Student: The target is an SGNH hydrolase from Leptospira.

Target sequence: MVRYFFAFSLLFLFTSCSVLIKKTYTDYSSSDFECWSGAGYRSSEKFEQYYSLWKTMRGIYREENQRIKTANVVFVGNSLIQLFPIDLMAREFPGAVNRGIGGDITELLLQRIEEDVLSLNPKAIVLEIGGNDLIQGKCLNVIETNFGKILERIYQANPNLKVVILGIPPVRTQSINNVSPALNLTWISIAQGYKNVVFLDNWQWLREKDRPALRQEFWLEKDKIHLNENAYKIWVQKLKPILTPYLQ

Starting binder: MKKVRTLRKGEKVKLSEIDIDDEVKVKYYGLHYELRKLEDGKVVIRSLEAPSPRVYPPSLSNVIIEVEEDIE

Folding the sequences together gives this model.
């Protein structure tokens, strides 16, 4: 993979490589779509880069967990969790901790759920994951299997642990929107096997009234995946009644 | 005997209650879904917006969909 971050240094080095790379179709909307069933990301090079950053975040969380020892409420997932505005979370969910890692997928979250989350002995977990699996064009059955294993691990650690699953939201990238409601239905189905797991559907709150797309008031400027603070205020409104009994 | 059943706005369907001989059509969050039940009780979903048969392996059961829109 050619690195774009050398910026302006040499026009000649990377333009031919870009032009010659055959587009791998990860668009679920295409009739030619073939889902990815392999480990990690579809691009092994991008995965190696991401995995290095993932390990860095794991180290930061490990050190913080050793210091704080416990947290009653843990938010975990991908960049949507990681980017939860710090001041908003601290104000509205005092004592809650954030264990989101940008770019995370169900496969990797499964590998870290014990150390990064369960080791804090939480009473409640907020879980949002799966969007990056869709960006990678993963087969839905692979995503479903890993998600089921995450919930099973949480249950085995504490069958009374409250879990709030935040559904994959509508985004500005339409190929993701064409599939994420179906994946959210599988989250609902899996959650119904557990008495202390609830599913909250971002699509009910954030969707355009007449289209399967993210409502403009929730757009993050120039971003096709992430949400603005207006959307996180909706999360606060919906999460607060559920999480308040668990806060200190 | 196969039947095609189109759900209307306000109807609820529990996916476990879909007859194995039925094909159910529903509009869900603006997407056009076609639902079919397998022998093991799982529901296969297919949509116009993501039509490849490799997108939707059977995995659903015991989910209730409340229909928010008429198909037309």
């Amino acid at each position: 993979m050619v690195r774009y971050f050398f910026a302006f240094s040499l026009l000649f080095l990377f333009t031919s490589c870009s032009v010659l790379i055959k587009k791998t179709y990860t668009d679920y909307s295409s009739s030619d779509f073939e889902c990815w069933s392999g480990a990690g990301y579809r691009s092994s090079e991008k995965f190696e880069q991401y995995y290095s950053l993932w390990k860095t975040m794991r180290g930061i969380y490990r050190e913080e967990n050793q210091r704080i020892k416990t947290a009653n409420v843990v938010f975990v997932g991908n960049s949507l969790i990681q980017l939860f505005p710090i001041d908003l979370m601290a104000r509205e969910f005092p004592g809650a901790v954030n264990r989101g890692i940008g770019g995370d997928i169900t496969e990797l979250l499964l590998q870290r759920i014990e150390e990064d989350v369960l080791s804090l002995n939480p009473k409640a977990i907020v879980l949002e994951i799966g969007g990056n699996d869709l960006i990678q064009g993963k087969c839905l059955n692979v995503i479903e299997t890993n998600f089921g294993k995450i919930l099973e691990r949480i249950y085995q650690a504490n069958p009374n642990l409250k879990v709030v699953i935040l559904g994959i939201p509508p985004v500005r990238t339409q190929s993701i929107n064409n599939v994420s409601p179906a994946l959210n239905l599988t989250w609902i189905s899996i959650a119904q096997g557990y008495k202390n797991v609830v599913f909250l559907d971002n699509w009910q709150w954030l969707r355009e009234k007449d289209r399967p797309a993210l409502r403009q008031e929730f757009w993050l400027e120039k971003d096709k995946i992430h949400l603005n603070e207006n959307a996180y205020k909706i999360w606060v409104q919906k999460l607060k009644p559920i999480l308040t009994p668990y806060l200190q | 005997m196969k039947k095609v059943r189109t759900l209307r706005k306000g109807e609820k369907v529990k996916l476990s209650e879909i007859d194995i001989d039925d094909e159910v059509k529903v509009k869900y969050y603006g997407l056009h879904y076609e639902l079919r039940k397998l022998e093991d009780g799982k529901v296969v979903i297919r949509s116009l917006e993501a039509p490849s048969p490799r997108v939707y392996p059977p995995s659903l059961s015991n989910v209730i969909i409340e229909v928010e829109e008429d198909i037309e």

Tutor: Every structure here, and every gain, loss or neutral effect, is a computational estimate rather than a measurement.

Student: Binder Y56 rests against the target's L140 and A182. If Y to F at position 56 goes in, is the complex predicted to be more or less stable?

Tutor: More stable, so this becomes the working design. F56 lies against target L185, T186 and S189 region residues, most directly the first two, while binder R54 reaches A182. Without its hydroxyl, the ring probably suits this partly hydrophobic helix face better.

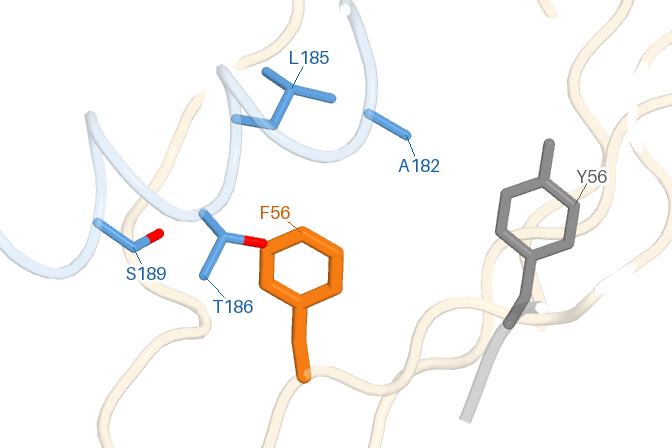
Y to F at position 56 near target A182, L185, T186 and S189, with the old binder overlaid on the new pose (old side chain gray, new orange, target residues blue). Here and below, any dashes link polar atoms that lie close in one sampled model; only those that persist from model to model count as bonds in the text.

Student: Binder Y28 covers target P181 and L185, and binder E69 forms a salt bridge with target R207. Do Y to A at position 28 and E to W at position 69 make a weaker predicted binder?

Tutor: Yes, far weaker, with no reliable placement on the target. Losing either the ring's coverage or the charge pair could be responsible.

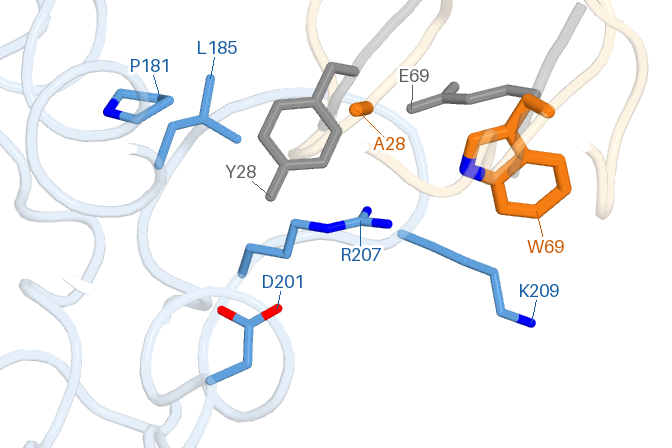
Y to A at position 28 and E to W at position 69, with target P181, L185 and R207.

Student: Binder E49 touches target N178 and hydrogen-bonds through its backbone to N178 and S29. Is E to L at position 49, with E to D at position 69, the partner of R207, expected to enhance or reduce affinity?

Tutor: To reduce it greatly, leaving the binding arrangement uncertain. Aspartate keeps the charge but may fall short of R207, though leucine could equally be the problem.

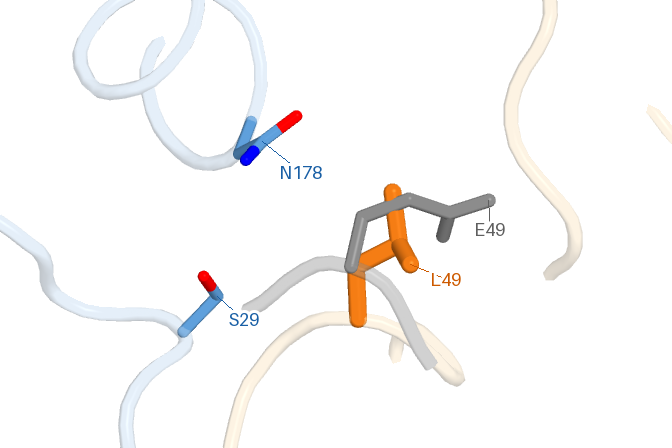
E to L at position 49, with target S29 and N178.

Student: Binder L60 lies against target S189 and I190. Is the variant with L to N at position 60 and Y to W at position 28, over P181 and L185, predicted to be stronger or weaker than the working design?

Tutor: Much weaker. W28 keeps those neighbors, but N60 only grazes target S189 and Q192, and binder Y33 loses its hydrogen bond to the target's A182 backbone. Lost hydrophobic contact or the bulkier ring may be to blame.

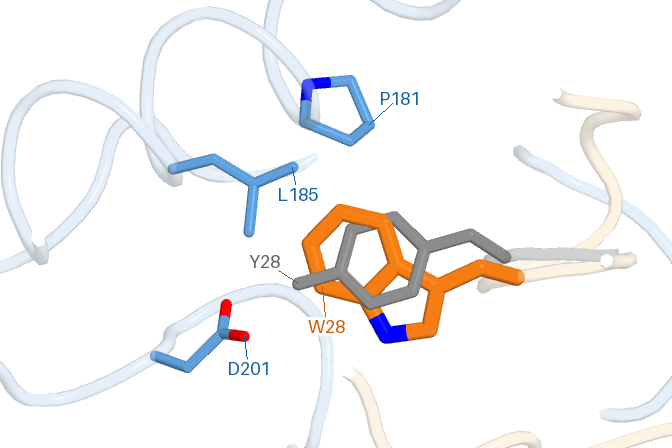
Y to W at position 28, with target P181, L185 and D201.

Student: Binder S52 just brushes the target's Y28 and F33. Do S to E at position 52 and L to R at position 60, beside S189 and I190, make the modelled association less stable?

Tutor: No, far more stable, and both join F56 in the working design. E52 touches target L140 and hydrogen-bonds to its backbone. R60 stays against S189 and I190, hydrogen-bonds to S189 and forms a salt bridge with target E144. Arginine plausibly fits because its stem supplies nonpolar contact while its tip reaches an acid, but neither replacement can take sole credit.

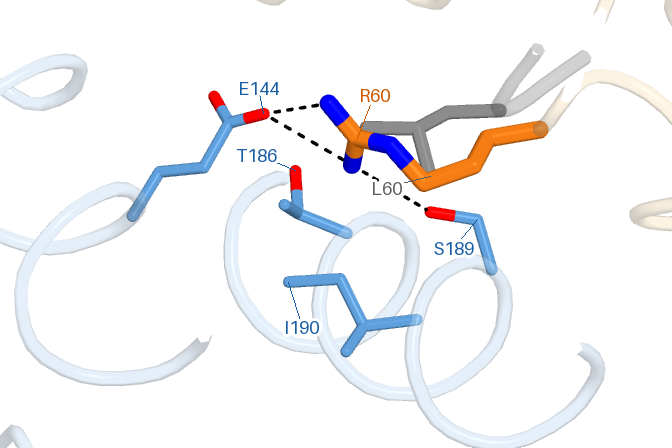
L to R at position 60, with target E144, T186, S189 and I190.

Student: Binder E17 and V55 have no consistent target contact here. With E to D at position 17 and V to T at position 55, is the predicted complex more or less stable?

Tutor: About equally stable, so the working design stands. The new residues also stay clear of the target, which probably explains the tolerance.

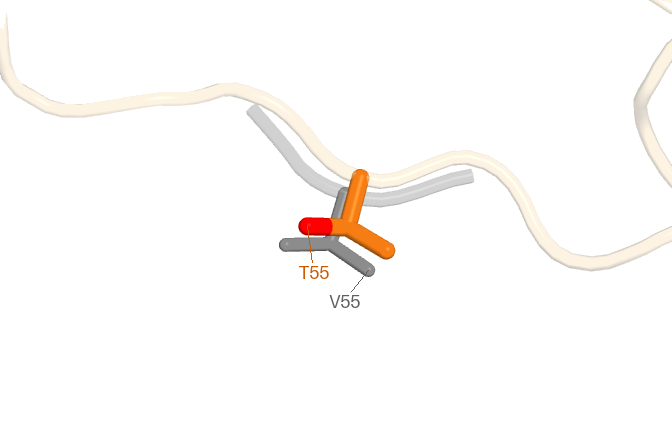
V to T at position 55, with no target residue close enough to draw.

Student: Binder I45 skims target L185. Does I to V at position 45 weaken predicted binding?

Tutor: It is equivalent, and is not kept. The shorter valine loses that marginal contact, which apparently contributes little.

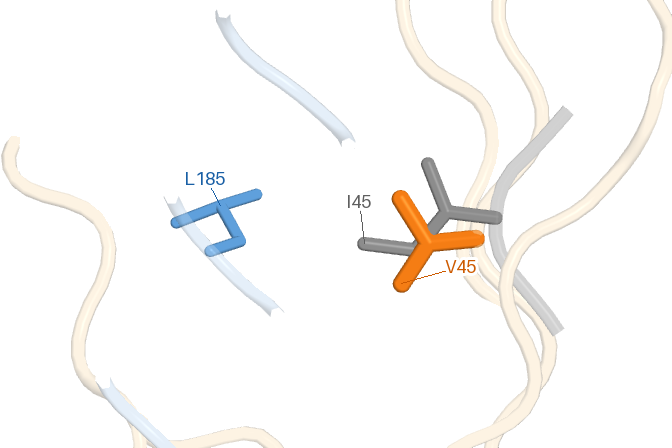
I to V at position 45, with target L185.

Student: Binder Y33 hydrogen-bonds to the target's A182 backbone. Is Y to I at position 33 expected to enhance or reduce affinity?

Tutor: To reduce it. Isoleucine has no hydroxyl and makes no lasting target contact, and binder L31 slips off target P212. The tyrosine likely helps hold this part of the sheet in position.

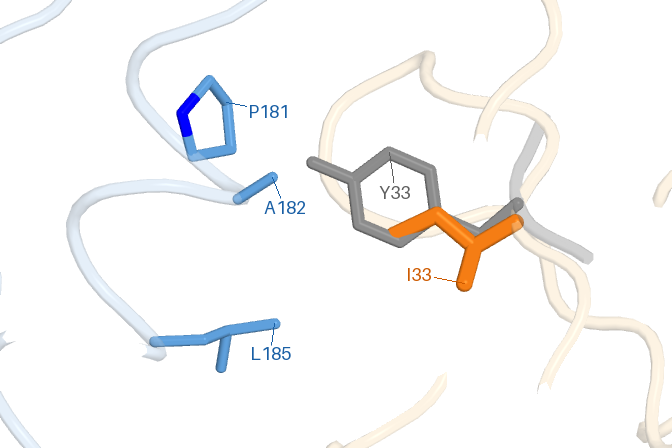
Y to I at position 33, with target P181, A182 and L185.

Student: Binder Y29 sits against target D201, W203 and R207, hydrogen-bonding to D201 and, through its backbone, to R207. Is Y to F at position 29 predicted to be stronger or weaker?

Tutor: About on par, so tyrosine stays. F29 loses the D201 hydrogen bond but keeps the rest and touches target Q204. The ring seems to matter more than its hydroxyl.

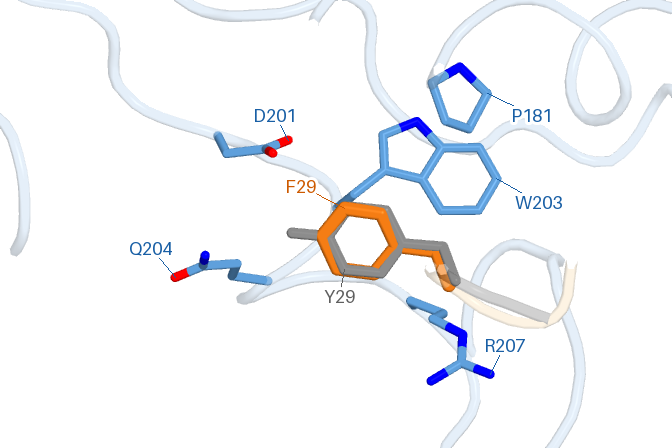
Y to F at position 29, with target D201, W203, Q204 and R207.

Student: Binder R54 touches target L140 and A182, pairs with E144 and hydrogen-bonds to T186. Do R to G at position 54 and Y to G at position 29, in that same D201 and W203 site, destabilize the modelled association?

Tutor: Yes, severely, and no dependable pose emerges. Glycine strips away both well-connected side chains and may loosen the backbone, though their shares cannot be separated.

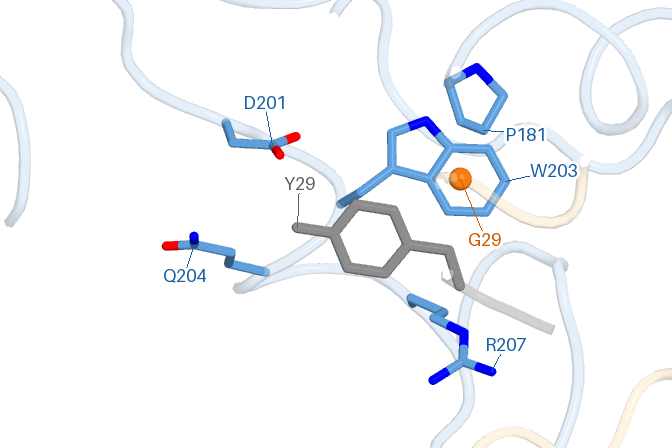
Y to G at position 29, overlaid on the working design's pose, with target D201, W203 and R207.

Student: Binder S47 scarcely reaches target N178. With S to K at position 47, is the predicted complex more or less stable?

Tutor: Much less stable. K47 does settle against N178, but binder E49 loses that contact, V63 leaves target L185, and R60 loses its hydrogen bond to S189. The long side chain may displace its neighbor and shift the whole binder.

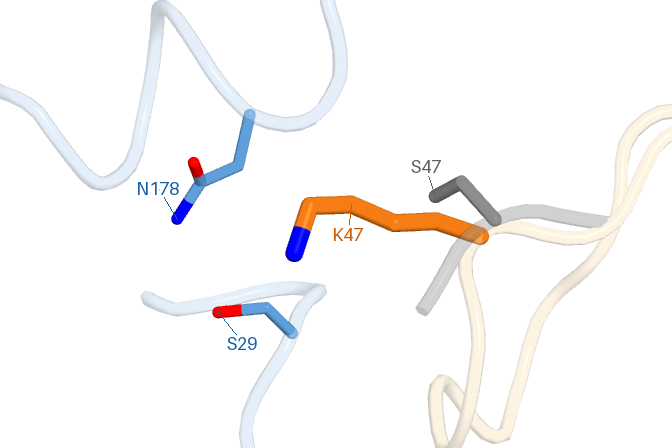
S to K at position 47, with target S29 and N178.

Student: Binder L31 nestles among target N178, P181 and P212. Do L to D at position 31 and E to L at position 69, opposite R207, weaken predicted binding?

Tutor: Yes, greatly, with no trustworthy placement. Burying a charge against prolines is probably costly, and leucine cannot form the salt bridge. Either could explain it.

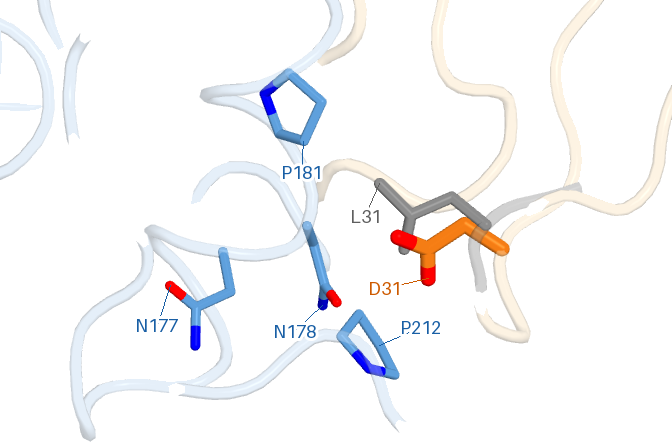
L to D at position 31, overlaid on the working design's pose, with target N178, P181 and P212.

Student: Binder E49 now touches only target N178. Is E to Q at position 49 expected to enhance or reduce affinity?

Tutor: To reduce it. Q49 still touches N178, so the contacts do not explain the decline.

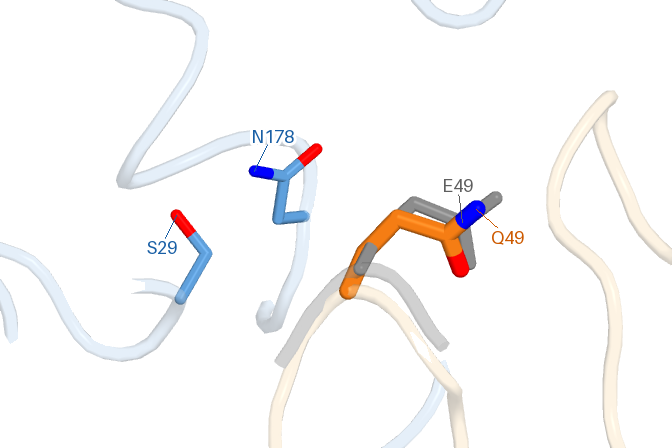
E to Q at position 49, with target S29 and N178.

Student: Binder P53 has no regular target contact, while Y29 meets D201, W203 and R207. Is the variant with Y to W at position 29 and P to I at position 53 predicted to be stronger or weaker?

Tutor: Much weaker. W29 keeps D201 and W203 but trades R207 for target P181, N184 and L185, while I53 makes no steady contact. Binder Y33 and R60 lose hydrogen bonds. The larger ring may unseat the binder, or its loop may need proline's rigidity.

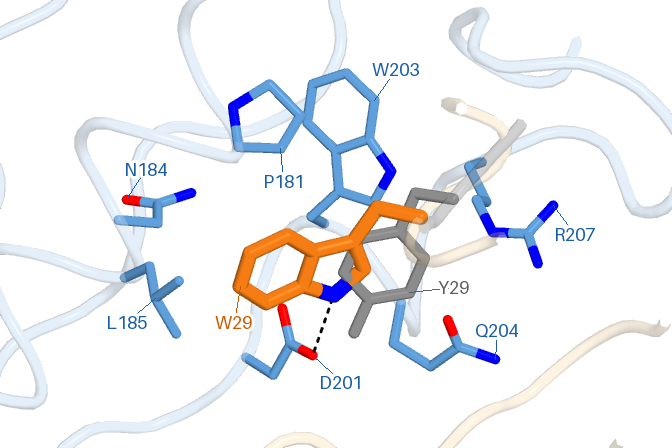
Y to W at position 29, with target P181, N184, L185, D201, W203 and R207.

Student: Does E to W at position 49, against target N178, destabilize the modelled association?

Tutor: No, stability is about the same, and glutamate stays. W49 touches N178 and forms a backbone hydrogen bond with target S29, while other contacts come and go, including the loss of binder Y33's bond to A182. Negative charge is apparently not essential here.

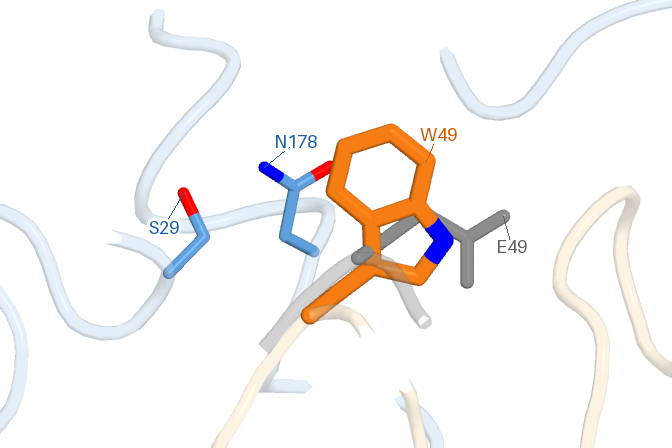
E to W at position 49, with target S29 and N178.

Student: Binder F56 covers target L185, T186 and S189. With F to A at position 56 and E to D at position 49, beside N178, is the predicted complex more or less stable?

Tutor: Far less stable, with no convincing arrangement. Alanine likely leaves a gap over the helix, but the shorter aspartate may contribute.

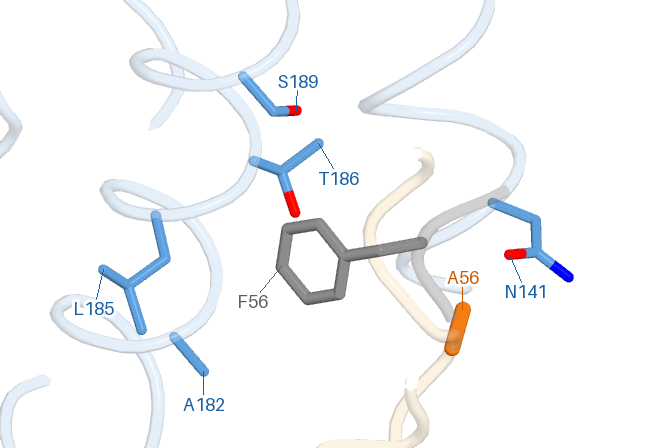
F to A at position 56, overlaid on the working design's pose, with target L185, T186 and S189.

Student: Binder P51 rests on target S29, and binder N62 grazes target Q192. Do P to E at position 51 and N to V at position 62 weaken predicted binding?

Tutor: Yes, sharply, and the pose becomes uncertain. Such modest contacts hardly explain it, but proline and asparagine often shape turns, so either loop might be distorted.

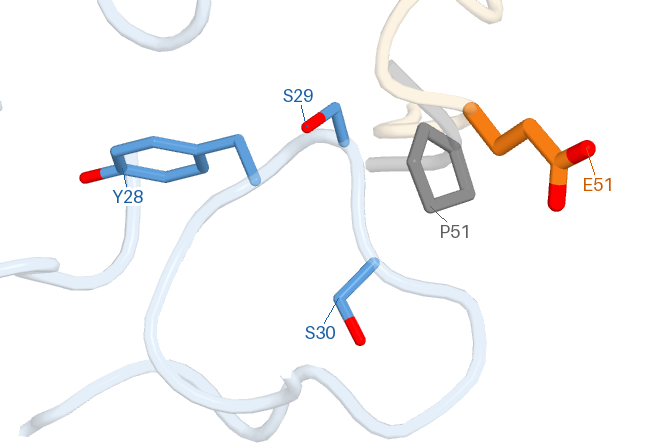
P to E at position 51, overlaid on the working design's pose, with target Y28, S29 and S30.

Student: Binder E52 touches target L140 and hydrogen-bonds to its backbone. Is E to Q at position 52, with Y to W at position 29 in the D201, W203 and R207 site, expected to enhance or reduce affinity?

Tutor: To reduce it greatly. Q52 touches L140 without the hydrogen bond. W29 again shifts toward P181 and L185, and binder Y28 loses both. Tryptophan may crowd its neighbor, though it is never tested alone.

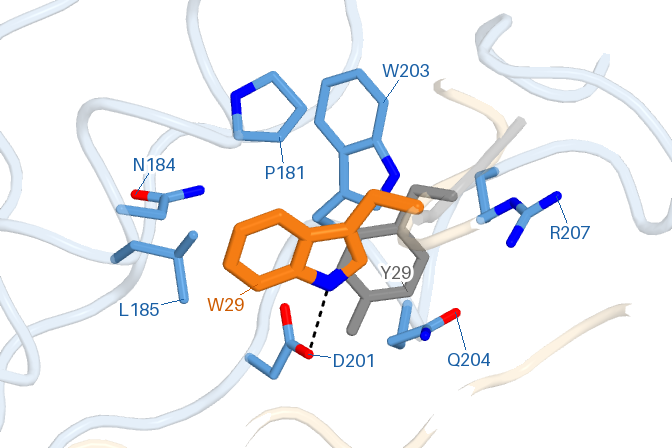
Y to W at position 29, with target P181, L185, D201, W203 and R207.

Student: Which design is best overall?

Tutor: The one carrying Y to F at position 56, S to E at position 52 and L to R at position 60. It is predicted to bind far better than the start, with a confidently modelled interface.

Final binder: MKKVRTLRKGEKVKLSEIDIDDEVKVKYYGLHYELRKLEDGKVVIRSLEAPEPRVFPPSRSNVIIEVEEDIE

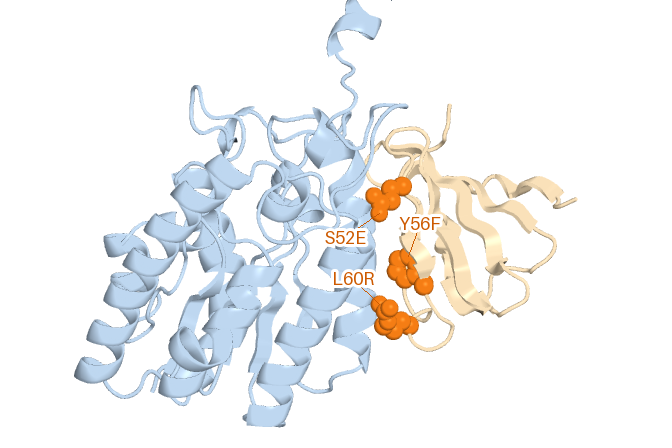
The whole final complex, with the target pale blue, the binder pale orange and side chains that differ from the start as orange spheres.

Student: What does this target want from a binder?

Tutor: The predictions favor nonpolar coverage of the target helix from P181 to I190, by binder Y28, L31, F56, V63 and I65, with phenylalanine preferred to tyrosine at 56. They favor tyrosine or phenylalanine at 29, against target W203, and tyrosine at 33 for the A182 backbone. Around that core, the best model has arginines at 54 and 60 facing target E144, and glutamates at 52 and 69 facing the L140 backbone and R207.

They argue against lysine at 47, isoleucine at 33 and glutamine at 49. On the less certain evidence of paired replacements, they also discourage tryptophan at 28 or 29, a charge at 31, shrinking the main contact residues, and disturbing E69 or the loop residues P51, P53 and N62.